Designing a small binder for archaeal translation initiation factor 5A

The target is translation initiation factor 5A from Archaea: MPTKRTEIRNLDQGDYIMMDEEPCKITKMQVSSPGKHGSAKANITAEGLFDGKKRNMINPVDTKVDVPIVERKDGQVISISGTTVQLMDMETYDTFEVKVTDESKLDKLTEGEETTYMEAVDKKKII

The starting design is a helical minibinder of 68 residues: DRLGELMDRMAEMLAELKARGLNEKYEAAMEAFLRKYEAVDDDEDYAEIMEEMLAFFKAKLAEDDENQ

Predicted starting complex, target first:
Amino acid sequence: MPTKRTEIRNLDQGDYIMMDEEPCKITKMQVSSPGKHGSAKANITAEGLFDGKKRNMINPVDTKVDVPIVERKDGQVISISGTTVQLMDMETYDTFEVKVTDESKLDKLTEGEETTYMEAVDKKKII
Amino acid sequence: DRLGELMDRMAEMLAELKARGLNEKYEAAMEAFLRKYEAVDDDEDYAEIMEEMLAFFKAKLAEDDENQ
């Protein structure tokens, strides 16, 4: 299952949440006390796992949201061409390409060595 | 409470920015405010940042009204 459904009240900083079709990690969450006529609201700030963009939402804590299934896997570096890195998953032996735009991370990669990559909603990146 | 009231006002402001299609235009400003929000841990600082965000975007919505 690429996602599961929950209520915002069950989430906290460090958890994952789908926002605008992007898997995100919650970086800040503030819950208000309920008012006389309303339920508690959560102010959620999150960062996209793959696009790095900050997002914000404010909704009642009983609002249903989707939580992406996030996996950390091992891959062997098969080739490096510019910012494109070919990995082979160490369990399935499937190969795929990922972009690595951060020069400090790219410089640390070595063909033939293993690295950890993240997968969520069919998106993959080296972490 | 103060944070609850500010959250209600922020929710209205965010909805208005979206309804006007202004999210992309102010993406960098929003990100800067959210970084400040991430850097603090107490309610007074949260409220202060929320008030700054509301004041900034209120001015931008007024500017957008003048361009209609």

The site lies mostly on the target's strands. It offers a hydrophobic contact at Ile58, polar side chains such as Thr27, Gln30, Asn43 and Thr45, and positive charge from Lys28, Lys41, Lys53 and Lys54, with Ser32 and Ser33 in an adjoining loop. All structures and outcomes here are computed predictions, not experimental measurements. Each mutant is made from, and compared with, the best design so far, called the working design.

The first mutant is Tyr37Gln. Tyr37, in the binder's second helix, rests against target Lys28 and Asn43 and hydrogen bonds to the latter. According to the prediction, the replacement makes the binder better at holding the target, and it is kept. Gln37 only grazes those residues, and binder Glu38 and Asp41 lose polar links to Lys28. However, binder Tyr46 now hydrogen bonds to Asn43, and binder Met7 reaches target Val31. A smaller side chain may let its neighbors settle more comfortably.

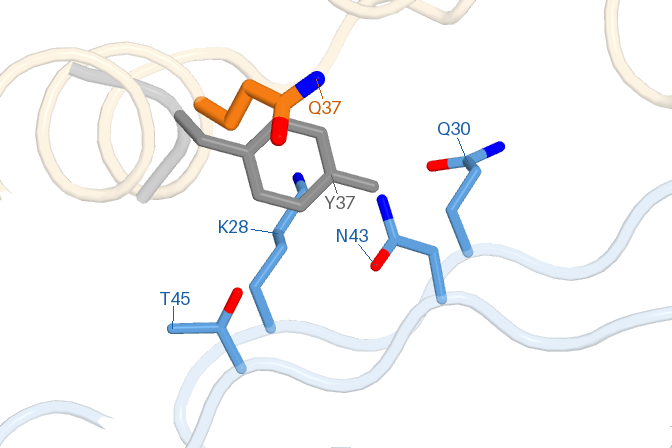
Tyr37Gln, with the old side chain in gray, the new one in orange, and target Lys28, Gln30, Asn43 and Thr45 in blue. Only one of the repeated predictions is pictured each time, with dashes for its possible hydrogen bonds; the text follows the consensus of the predictions, so the two can differ.

Next comes Glu38Gln/Asp43Leu. Binder Glu38 hydrogen bonds to target Thr27, touches Thr45 and forms a salt bridge with Lys54, while binder Asp43 hydrogen bonds to target Gln30. Swapped into the working design, the pair severely impairs predicted binding. Gln38 hydrogen bonds to Thr27 and Lys54 but has no charge for a salt bridge, and Leu43 touches Gln30 without the hydrogen bond. Either loss could be responsible.

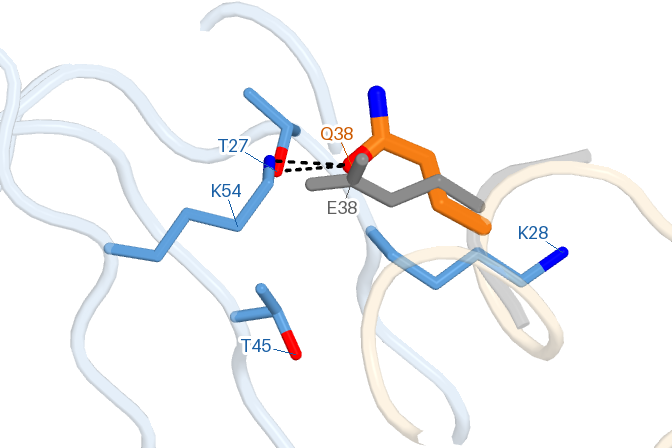
Glu38Gln beside target Thr27, Lys28, Thr45 and Lys54.

Glu38Met changes only the glutamate that meets target Thr27, Thr45 and Lys54. Relative to the working design, it is predicted to strongly disfavor complex formation. The mutant cannot be placed reliably on the target, so its contacts are unknown. Methionine has similar reach but no carboxylate, which suggests that length alone is not enough here.

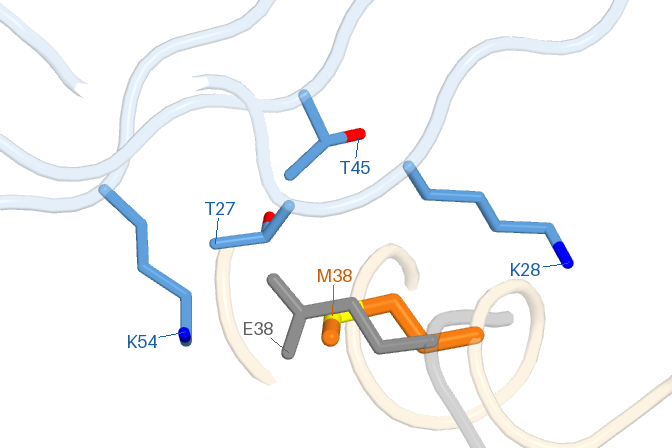
Glu38Met with target Thr27, Lys28, Thr45 and Lys54.

In Asp8Tyr/Tyr46Leu, the original aspartate forms a salt bridge with target Lys41, and the original tyrosine lies against target Lys28 and Gln30 while hydrogen bonding to Asn43. The prediction makes this mutant worse at holding the target. Tyr8 hardly reaches Lys41, and Leu46 retains only Gln30, although binder Gln37 picks up a hydrogen bond to Asn43. Both replacements remove a polar interaction, and their costs cannot be separated.

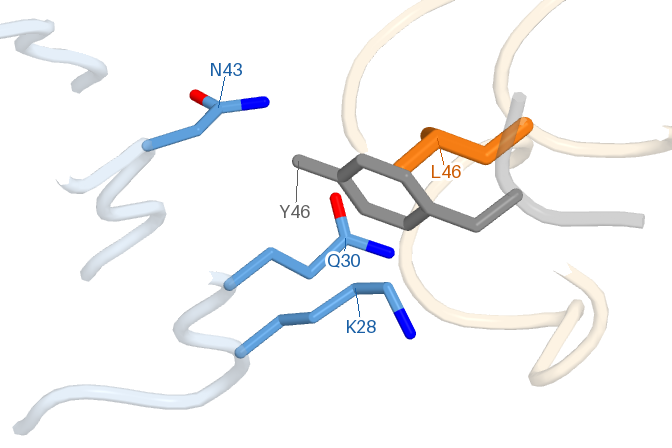
Tyr46Leu near target Lys28, Gln30 and Asn43.

Asp1Thr alters the binder's first residue, which hydrogen bonds to the backbone and side chain of target Ser33. In the working design, it leaves predicted binding about the same. Thr1 merely brushes target Ser33 and Pro34, while binder Leu14 and Leu34 gain contacts with target Ile58 and Arg55, respectively. Hydrogen bonds at a flexible chain end may be worth little, or the new packing may compensate. Asp1 stays.

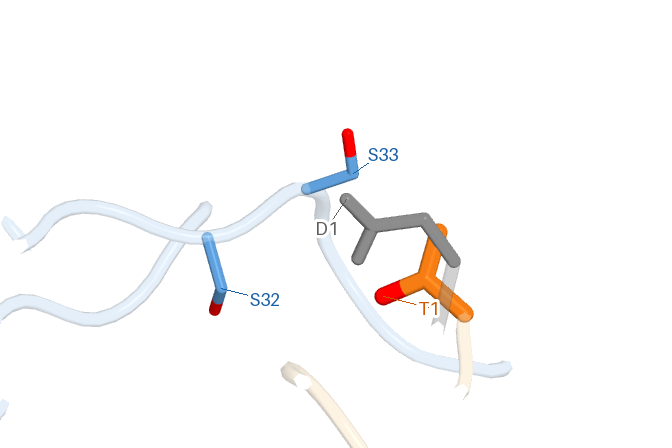
Asp1Thr next to target Ser32 and Ser33.

Gly4Ser/Glu38Arg replaces a glycine that skims target Ser32, along with the glutamate that engages target Thr27, Thr45 and Lys54. Compared with the working design, the pair is expected to make complex formation much less favorable. No dependable bound structure emerges. A positive arginine near Lys54 would plausibly be repelled, though a contribution from Ser4 cannot be excluded.

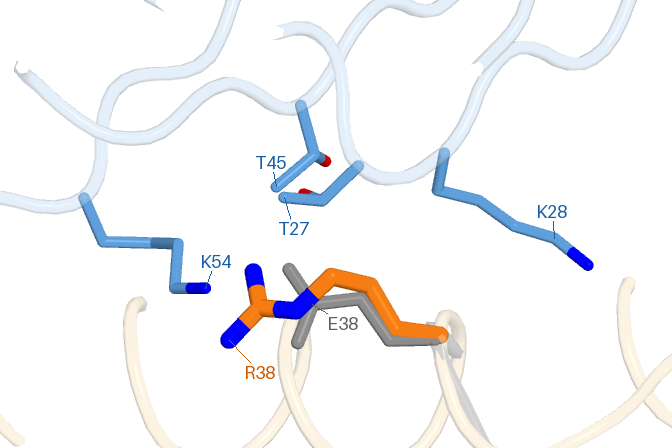
Glu38Arg, overlaid on the earlier design's pose, with target Thr27, Lys28, Thr45 and Lys54.

Leu34Val acts on the second helix, where the leucine nestles against target Thr45 and Asn56. By the prediction, the binder becomes far worse at holding the target. Val34 keeps Thr45 but loses Asn56, and binder Glu38 no longer packs against target Thr27. Valine is probably too short for this space, and its branching close to the backbone also suits a helix less well.

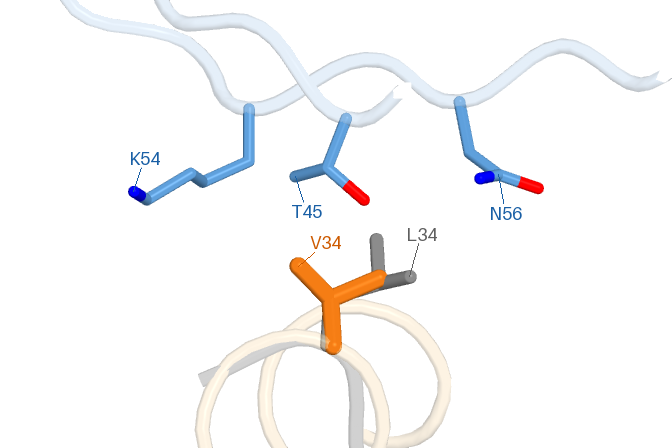
Leu34Val facing target Thr45, Lys54 and Asn56.

Asp1Tyr returns to the aspartate that hydrogen bonds to target Ser33. Introduced into the working design, it impairs computed binding. Tyr1 makes only glancing contact with Ser33. Threonine gives up the same hydrogen bonds without an evident penalty, so the bulky ring may be the difficulty, but the contacts do not settle this.

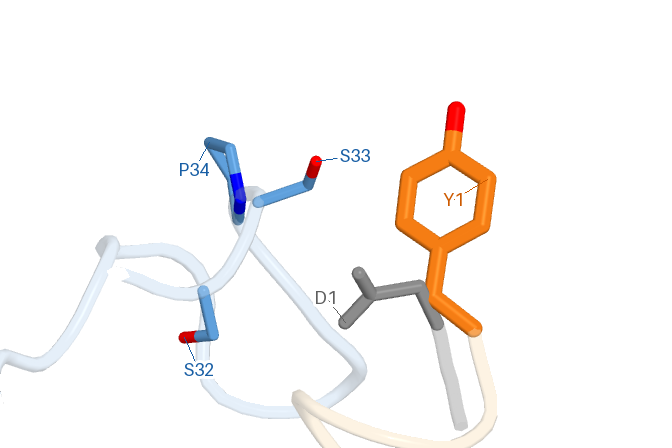
Asp1Tyr alongside target Ser32, Ser33 and Pro34.

Gln37Trp replaces the glutamine that lightly touches target Lys28 and Asn43. Relative to the working design, the modelled complex is strongly disfavored. Trp37 presses against target Lys28, Gln30, Asn43 and Thr45 and hydrogen bonds to Thr45, yet binder Tyr46 loses its contact with Lys28 and binder Met7 its contact with target Val31. Since glutamine outperforms both tyrosine and tryptophan, a large ring here probably makes its own contacts at the expense of the overall fit.

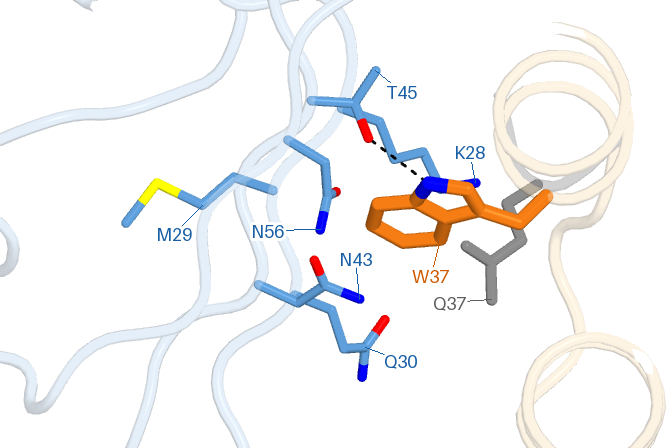
Gln37Trp among target Lys28, Met29, Gln30, Asn43, Thr45 and Asn56.

Leu3Tyr changes a leucine in the first helix that sits against target Gln30 and Ser32. The prediction has this mutant holding the target far less well. Tyr3 keeps only Ser32, and binder Asp43 also loses its hydrogen bond to Gln30. The larger, stiffer side chain may disturb the way the binder gathers around that glutamine.

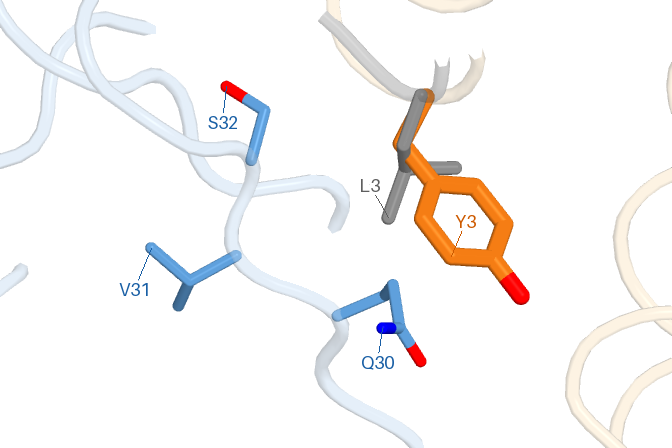
Leu3Tyr with target Gln30, Val31 and Ser32.

Val40Asp falls in a binder loop, where the valine makes a backbone hydrogen bond with target Lys28. Placed in the working design, it weakens predicted binding. The backbone bond survives, but binder Asp43 again lets go of target Gln30. Another negative charge in an already acidic stretch may unsettle the loop, even with a target lysine nearby.

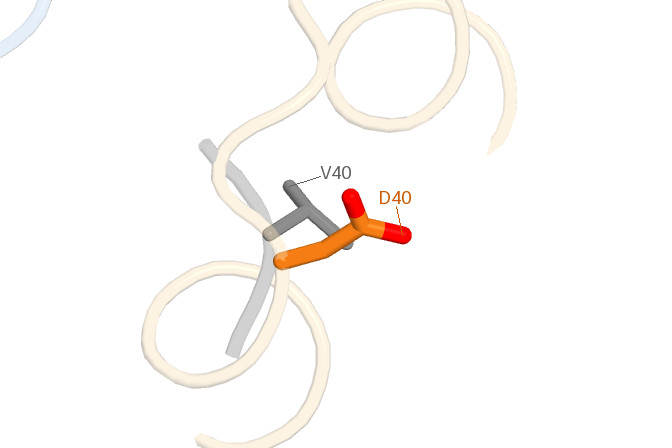
A close view of Val40Asp in the binder.

Met7His/Arg35Glu involves two helices. Binder Met7 spreads across target Gln30, Val31, Ser32, Lys41 and Asn43, while binder Arg35 sits near the like charge of target Lys54. Against the working design, predicted complex formation is essentially unaffected, and the pair is not kept. His7 loses Val31 and Lys41 but hydrogen bonds to Ser32, Glu35 lies against Lys54, and several contacts shift elsewhere. Gains and losses may be cancelling.

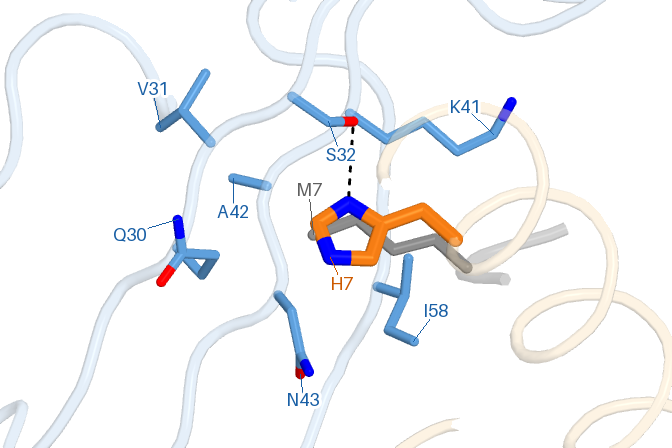
Met7His amid target residues including Gln30, Ser32, Lys41, Asn43 and Ile58.

Arg35Glu/Glu48Asp again replaces the arginine near target Lys54, this time with a change in the third helix, at a residue that has no lasting target contact. According to the prediction, the binder holds the target better, and both replacements join the working design. Glu35 settles against Lys54, while Asp48 still has no steady partner on the target. Turning repulsion into attraction is a plausible explanation, although neither replacement is tested alone.

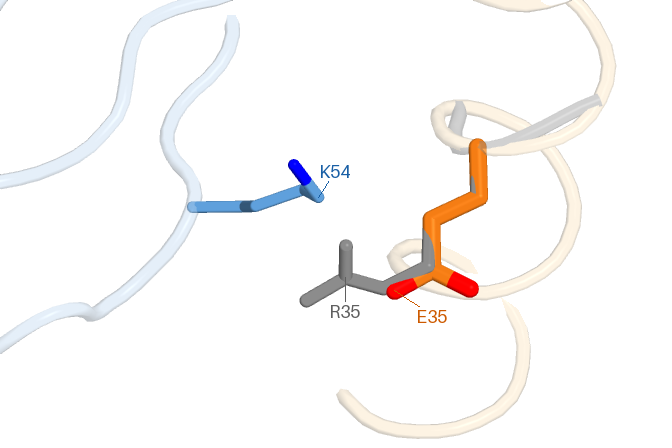
Arg35Glu beside target Lys54.

Glu27Gln changes a glutamate in the second helix that forms a salt bridge with target Lys53. Swapped into the working design, it boosts predicted binding and is carried forward. Gln27 stays against Lys53 and hydrogen bonds to the backbone of target Lys54. Binder Glu31 now bonds to that backbone too, while Met7 trades target Val31 for Ala42 and Ile58. An exposed salt bridge competes with water, so these backbone bonds may seat the helix more effectively.

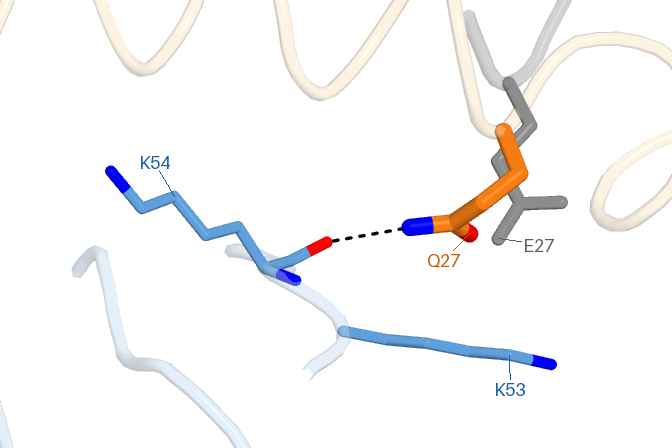
Glu27Gln with target Lys53 and Lys54.

Met7Val replaces the methionine that now touches target Gln30, Ser32, Lys41, Ala42, Asn43 and Ile58. Relative to the working design, it is computed to disfavor complex formation heavily. Val7 reaches only Ile58, and binder Glu35 loses a salt bridge with target Lys54. Reach probably matters here: histidine, in the earlier double mutant, still spans much of this patch, whereas valine cannot.

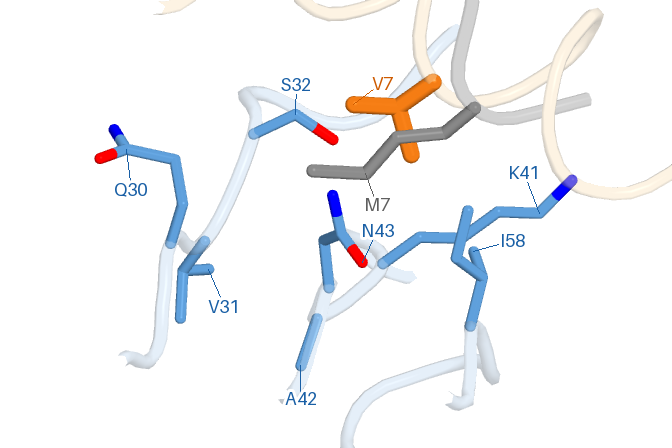
Met7Val opposite target residues including Gln30, Ser32, Lys41, Ala42, Asn43 and Ile58.

Asp1Asn alters a residue that, in the current working design, only skirts target Ser32 and Ser33. The prediction makes the binder no better or worse at holding the target, so Asp1 remains. Asn1 gains a hydrogen bond to the backbone of Ser33, which fits the idea that such bonds at the chain end contribute little.

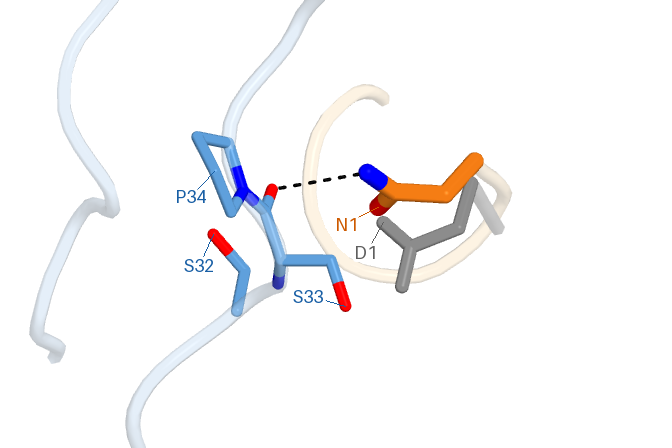
Asp1Asn near target Ser32 and Ser33.

Glu38Tyr puts an aromatic ring in place of the glutamate contacting target Thr27, Thr45 and Lys54. In the working design, it sharply impairs predicted binding. Tyr38 only leans on Thr27, with neither the hydrogen bond nor the salt bridge. New salt bridges from binder Lys18 to target Asp20 and from binder Glu24 to target Lys53 apparently cannot make up for the missing carboxylate.

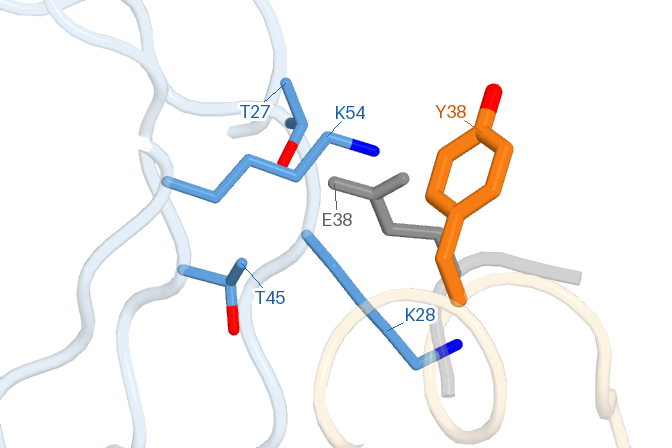
Glu38Tyr with target Thr27, Lys28, Thr45 and Lys54.

The best design overall carries Glu27Gln/Arg35Glu/Tyr37Gln/Glu48Asp: DRLGELMDRMAEMLAELKARGLNEKYQAAMEAFLEKQEAVDDDEDYADIMEEMLAFFKAKLAEDDENQ

It is predicted to bind far better than the starting design, and its interface is modelled with confidence.

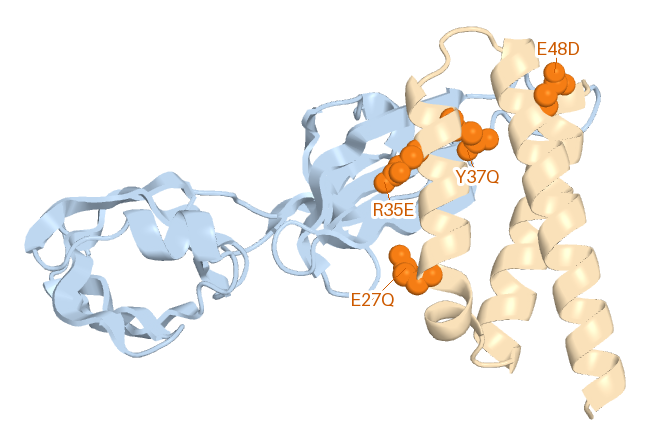
The final complex, with the target in pale blue, the binder in pale orange, and side chains that differ from the start as orange spheres.

For this target, the predictions favor a binder that surrounds Lys54 with complementary partners. The clearest preference is for glutamate at binder position 38, linking target Lys54 and Thr27, since every mutant lacking it fares far worse. Binder Glu35 appears to suit the same lysine, while neutral Gln27 and its neighbor Glu31 engage the lysine's backbone.

The predictions also favor nonpolar side chains of the right reach and shape: Leu3 against target Gln30 and Ser32, Met7 stretching from there to Ile58, and Leu34 over target Thr45 and Asn56. Binder Asp8, Asp43 and Tyr46 add polar links to target Lys41, Gln30 and Asn43, respectively, though their individual worth is untested. Position 37 does best with a lightly touching glutamine, and position 1 tolerates small polar residues.

The replacements to avoid are aromatic rings at binder positions 1, 3, 37 and 38, a short valine at 7 or 34, an extra acid at 40, and probably any positive charge facing target Lys54.